# Designing a minibinder for a PemK/MazF family toxin

The target was a type II toxin-antitoxin system PemK/MazF family toxin from Spirochaetales.

Target sequence: MPKKQTFLSDAEKTPSGAKKRHLRIIITDPDNDQNQVIVSVTTLRYPSQDKSCVLLPGEHPFIKEKSIVDFKRTTVMSYIQIFNGIQKGLLIRKEDISDELLKRIQKAATKSKYISDEIKSMFVYF

Starting binder sequence: SLEEKEEAFRGRLAELEAAGPEDFSAVLQRVNKVLKRDFKGDPAVRGEFSQVLIALIDKRLAQ

In silico complex, binder last:
């Protein structure tokens, strides 16, 4: 799927044991093998969480509480995999982020200690 | 031969481009599976065809 698009992932267990869908954000164009870097948003609840990229309510309709980009959950998905996941209803497409928000996230991702060098090599596709 | 596989794959791309809205995703899945199977050892060719598949997806998204 195109860069700046967002989707909800499959439900995952929270530390409380409840299952929640997290907002995912596509932050690169696809590379030559269709691969894209995907970041995750989570609510800011604990002082130990990485606050290098804080998101406030109103920056996206799904963000209702002060949140962070959780760079520890950064992953790679293919353009076609995301398209098919949305078409099958496994992933739920949400509103695009702004160019300004994308640039903030990309800048923080470049500086993050939690993103592997392998994934960082894909930042040429910003 | 690699050229025969490429020509056959172009036929599959034509089928995908012609697919109706209801069939596009199913045809795309099959075409992508063939791409990974038939060009497993040819990463440059696989990459070029991957970009063609992405362009076809982008065309459908614009409709």
């Amino acid at each position: 799927m195109p860069k700046k698009q967002t989707f909800l992932s499959d439900a995952e267990k929270t530390p409380s044991g409840a299952k929640k869908r997290h907002l995912r954000i596509i932050i690169t164009d696809p590379d030559n093998d269709q691969n894209q870097v995907i970041v995750s948003v989570t609510t800011l609840r604990y002082p130990s969480q990485d606050k290098s990229c804080v998101l406030l309510p109103g920056e996206h309709p799904f963000i209702k509480e002060k949140s962070i980009v959780d760079f520890k959950r950064t992953t790679v998905m293919s353009y076609i995999q995301i398209f098919n996941g949305i078409q099958k209803g496994l992933l739920i497409r949400k509103e695009d982020i702004s160019d300004e928000l994308l640039k903030r996230i990309q800048k923080a991702a470049t500086k993050s200690k939690y993103i592997s060098d392998e994934i960082k090599s894909m930042f040429v596709y910003f | 031969s690699l050229e025969e596989k490429e020509e056959a794959f172009r036929g599959r791309l034509a089928e995908l481009e012609a697919a109706g809205p209801e069939d596009f995703s199913a045809v795309l899945q099959r075409v992508n599976k063939v791409l990974k199977r038939d060009f497993k050892g040819d990463p440059a060719v696989r990459g070029e065809f991957s970009q063609v598949l992405i362009a076809l997806i982008d065309k459908r998204l614009a409709q």

All structures and outcomes described here were computed, and none was measured.

## Helix 3 and the start of helix 2

Trial 1 combined L53→Y and I54→L in the binder and was disfavored by the calculation. L53 had rested against target I80, and I54 against target P30, Q34 and Y79. The variant could not be placed reliably, perhaps because a larger ring or different branching disturbed this fit.

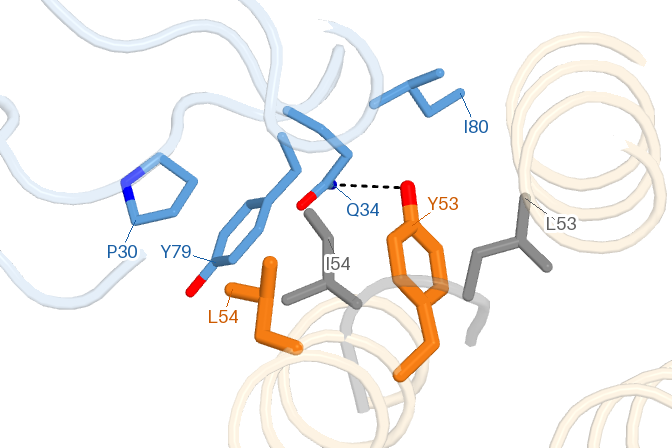
L53→Y and I54→L near target P30, Q34, Y79 and I80, with old side chains gray, new ones orange and target residues blue. Here and below, any dashes link polar atoms that lie close in one sampled model; the text follows the consensus of the predictions, so the two can differ.

Trial 2 introduced E17→D and A26→P, and the predicted effect was positive. Neither position, in helices 1 and 2 respectively, consistently touched the target before or after, so any influence was probably indirect. Binder S50 gained a hydrogen bond to the backbone of target N32, while binder L53 left target I80. Both edits entered the working design.

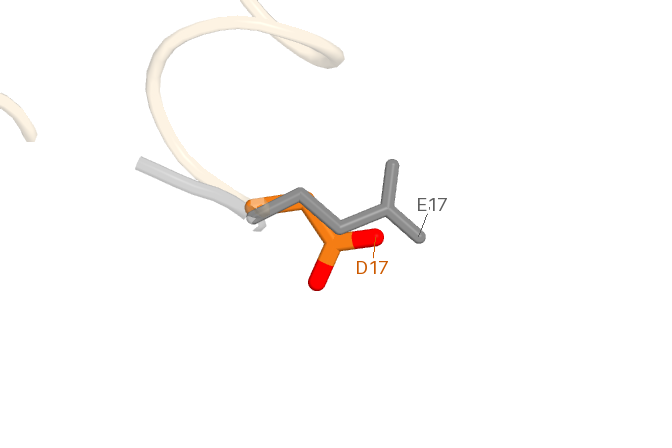
E17→D, with no target residue close enough to be drawn.

In trial 3, S25→P with R60→E was predicted to be tolerated, making little difference. Proline lacks serine's hydroxyl, and the hydrogen bond to target N84 disappeared. Position 60 lay against target F83 with either charge. Neither edit was kept.

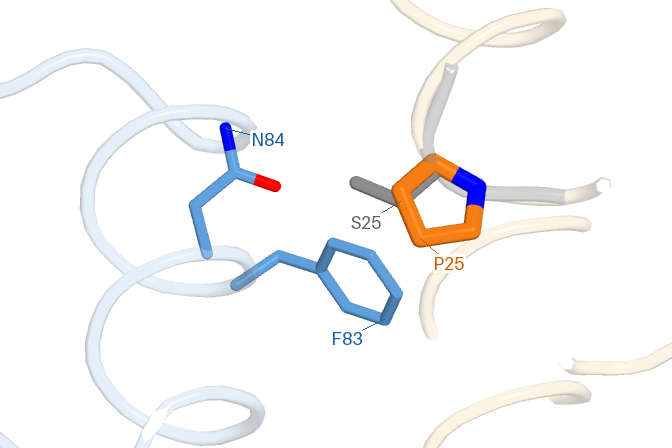
S25→P beside target F83 and N84.

Trial 4, Q29→A with D58→E, was inferior by the score. Alanine removed a glancing contact with target I80 and N84. The longer glutamate still hydrogen-bonded to target Y79 but no longer packed against it, and binder S25 lost its bond to target N84.

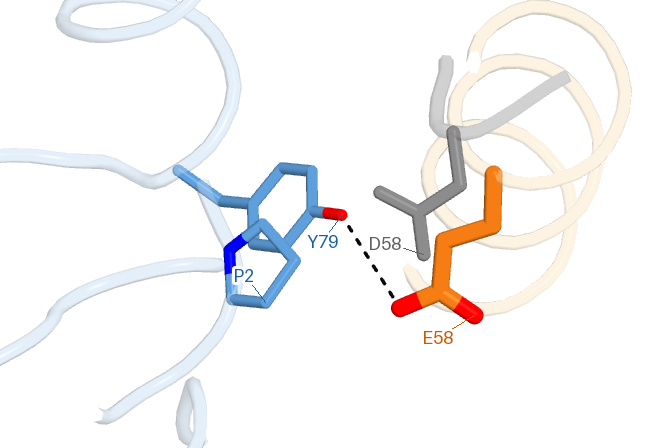
D58→E near target P2 and Y79.

## The face against the target's helix

The edits of trial 5, L28→P and L61→I, were predicted to be highly damaging. L28 had covered target I80 and F83, whereas proline only grazed I80 and may also have distorted helix 2. Isoleucine retained the contact with target F83 and added target M1, making position 28 the likelier cause.

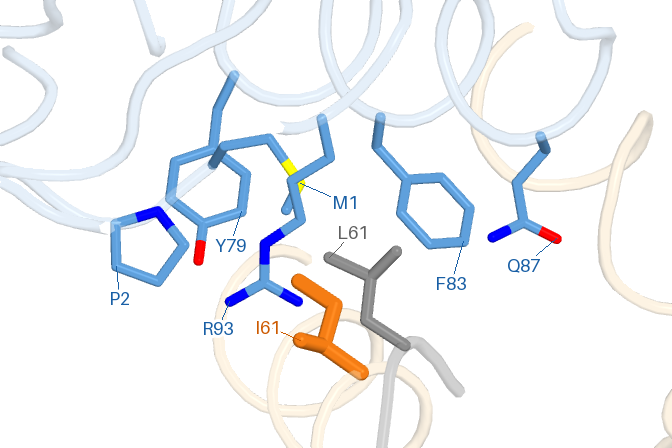
L61→I near target M1, P2, Y79, F83, Q87 and R93.

Trial 6 paired L53→N with D58→E and was strongly disfavored, yielding no dependable pose. L53 had no persistent target contact in the working design, while D58 bonded to and packed against target Y79. Because E58 had allowed a pose in trial 4, suspicion fell on asparagine, a poorer helix former than leucine.

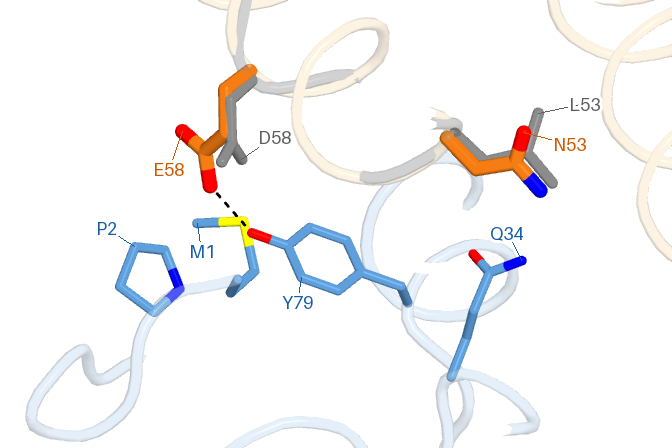
L53→N and D58→E near target M1, P2, Q34 and Y79.

For F24→I and R46→Q in trial 7, the predicted effect was neutral. Isoleucine met target F83 as phenylalanine had, suggesting that a ring was not essential there. Glutamine replaced arginine's salt bridge to target D33 with hydrogen bonds to D33 and the backbone of target N32. The working design stayed unchanged.

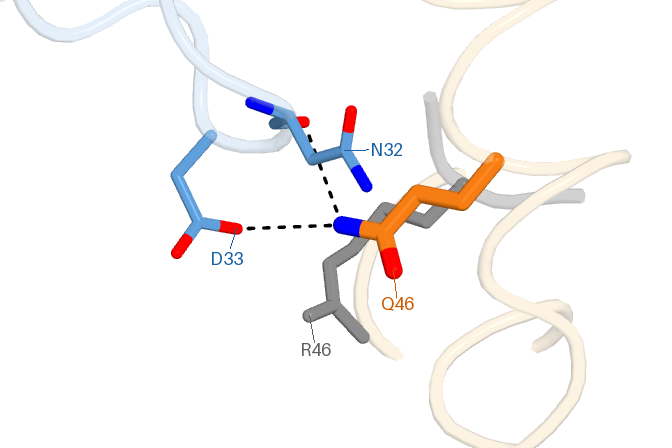
R46→Q beside target N32 and D33.

Trial 8 tested F24→M with L28→D, which proved far inferior by the score. Both original residues had touched target F83, and L28 also reached target I80. The variant's placement was uncertain, plausibly because a carboxylate is costly to bury against such nonpolar side chains.

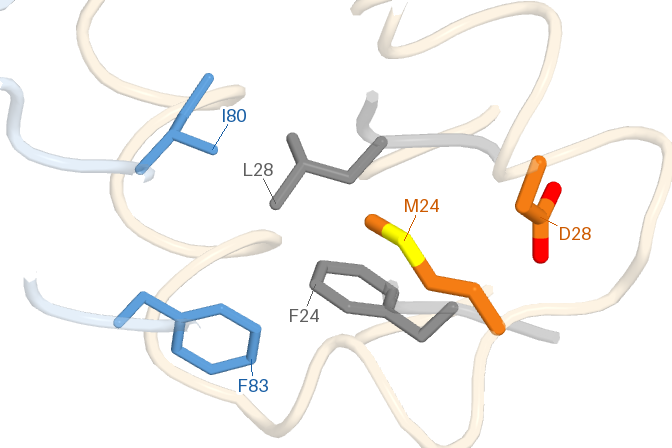
F24→M and L28→D, laid onto the earlier design's pose, near target I80 and F83.

In trial 9, L53→E and I57→F had a large negative predicted effect. I57 had packed against target Y79 and F83, and no convincing pose survived its replacement. A third ring may have crowded these two, although the new charge at position 53 could equally have contributed.

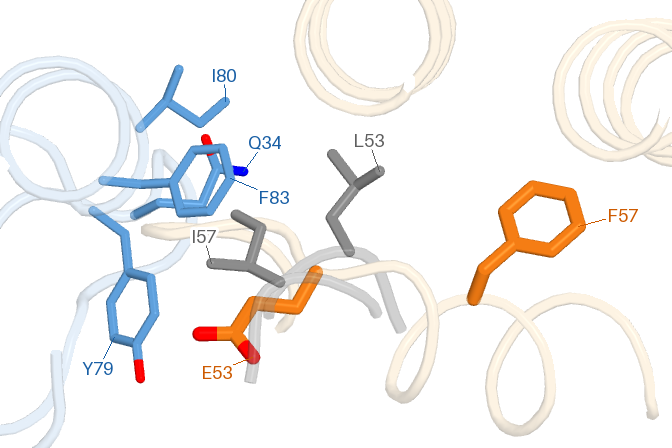
L53→E and I57→F, laid onto the earlier design's pose, near target Q34, Y79, I80 and F83.

The calculation heavily disfavored trial 10, N32→D with I54→N, and found no reliable pose. Binder N32 had lain against target I80, and binder I54 against target P30, Q34 and Y79. The edits thus brought a charge and a polar amide to partly nonpolar surfaces, and either could have spoiled the packing.

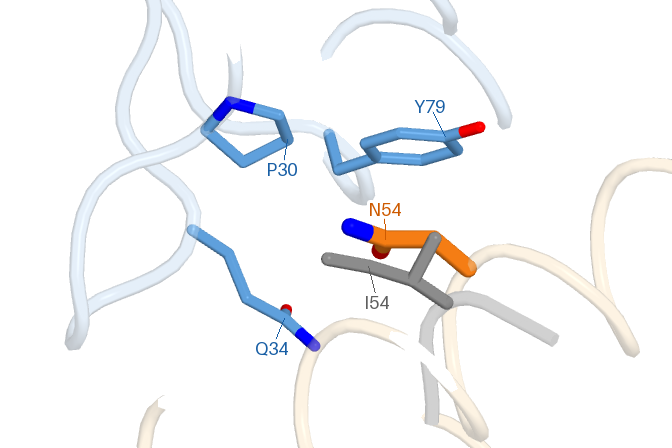
I54→N near target P30, Q34 and Y79.

## The flanks and center of the interface

Trial 11, P43→N with D58→I, was predicted to be damaging. Asparagine turned a marginal contact with target N32 into packing and a hydrogen bond. Isoleucine touched target P2 but could not hydrogen-bond to target Y79, and binder S50 and I54 both lost packing against target Q34. These losses may have outweighed the gains.

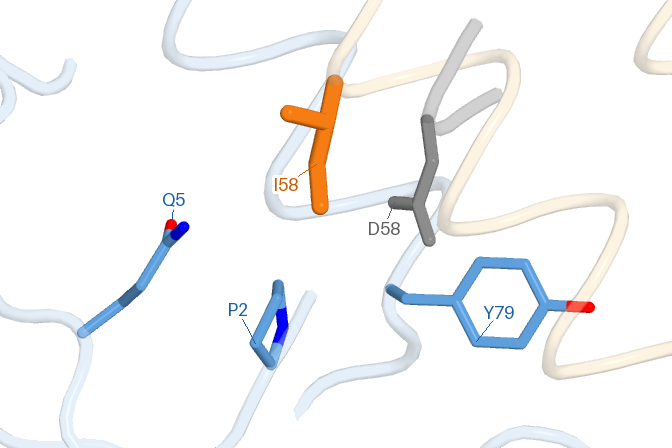
D58→I near target P2, Q5 and Y79.

Trial 12 combined F9→N with S25→P and was far superior by the score. Position 9 in helix 1 had no lasting target contact in either form, and proline gave up the bond to target N84, only brushing it and F83. Elsewhere, the backbone of binder P43 bonded to target N32, and binder L53 met target Q34. The contacts hardly explained so large a gain, and since S25→P had been neutral alongside R60→E, the credit remained unassigned. Both edits joined the working design.

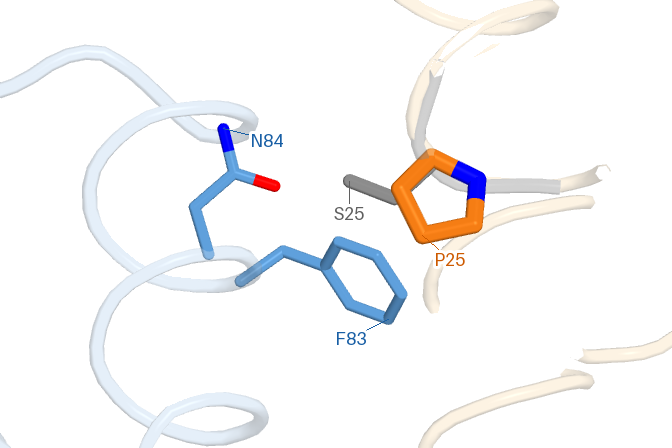
S25→P beside target F83 and N84.

With R46→E and L61→F in trial 13, the predicted effect was sharply negative, and the pose became uncertain. R46 had formed a salt bridge with target D33, which glutamate would be expected to repel. L61 had packed against target F83 and I86, with its backbone bonded to target R93, and a ring may have been too bulky there.

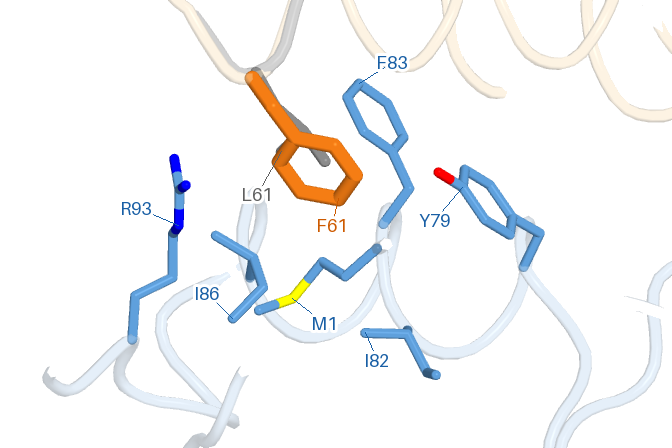
L61→F near target M1, Y79, I82, F83, I86 and R93.

Trial 14, L53→Y with I54→V, was predicted to be severely damaging and produced no trustworthy pose. L53 had been touching target Q34. Valine might have underfilled the space among target P30, Q34 and Y79, but the tyrosine shared with trial 1 was an equally plausible cause.

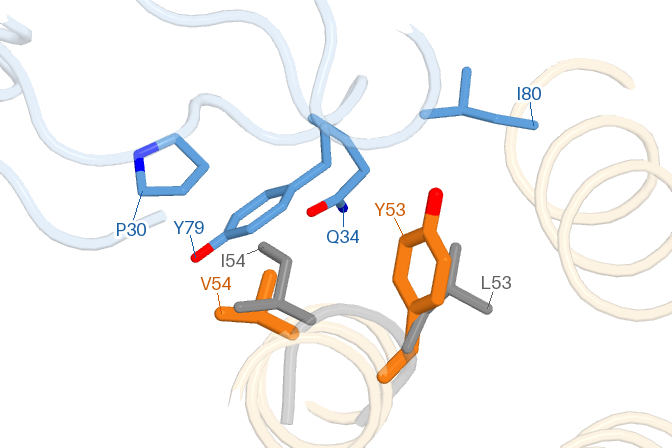
L53→Y and I54→V near target P30, Q34, Y79 and I80.

In trial 15, L28→F with I57→V was predicted to be advantageous. Phenylalanine kept target I80 and exchanged target F83 for Q34, while the smaller valine preserved packing against target Y79 and F83. Binder F24 also reached target I80. Enlarging one side chain while trimming another may have improved the fit, and both edits were carried into the working design.

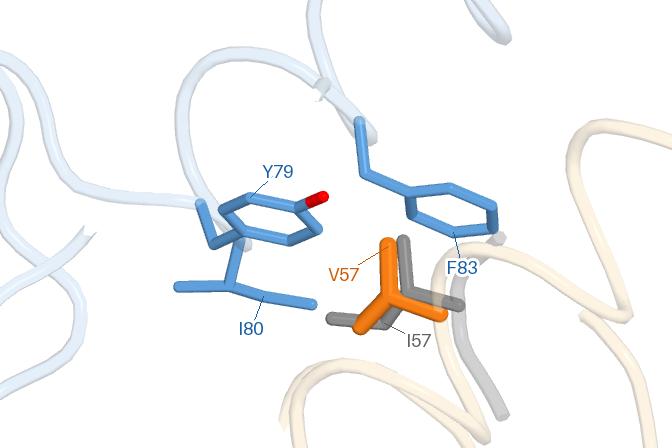
I57→V near target Y79, I80 and F83.

Trial 16 made the edits N32→T and R46→K and was strongly disfavored by the calculation. The shorter threonine lost binder N32's hydrogen bond to target Q34. Lysine maintained the salt bridge to target D33 and packed against target N32, so the lost bond was the more evident explanation, though it was not tested alone.

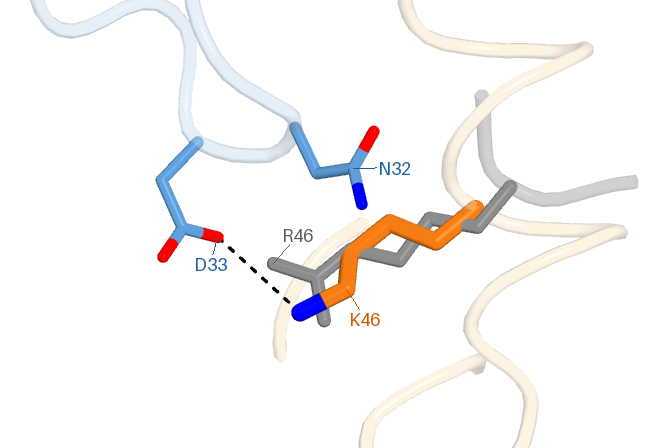
R46→K beside target N32 and D33.

## What the target asks of a binder

The best design came from trial 15. It carried F9→N, E17→D, S25→P, A26→P, L28→F and I57→V, was far superior to the start by the score, and had a confidently predicted interface.

Final binder sequence: SLEEKEEANRGRLAELDAAGPEDFPPVFQRVNKVLKRDFKGDPAVRGEFSQVLIALVDKRLAQ

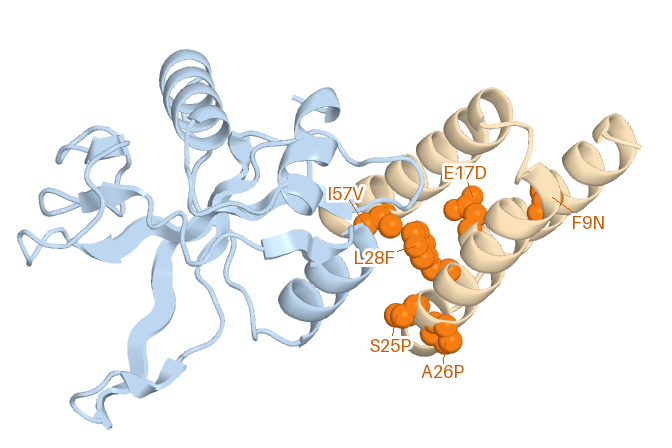
The whole final complex, with the target pale blue, the binder pale orange and side chains that differ from the start as orange spheres.

The predictions favored nonpolar cover for target Y79, I80, F83 and I86, supplied by binder F24, F28, I54, V57 and L61. Size appeared to matter: the best combination placed a ring at 28 and a small branched side chain at 57. Polar partners surrounded this core. Binder N32 and S50 bonded to target Q34, binder D58 to target Y79, and binder R46 to target D33, where a neutral hydrogen-bond donor also seemed acceptable.

The predictions disfavored variants with proline or aspartate at binder position 28, an acid at 46, rings at 57 or 61, or any tested replacement of N32, L53, I54 or D58. Because every trial changed two residues, these preferences were inferences from paired edits.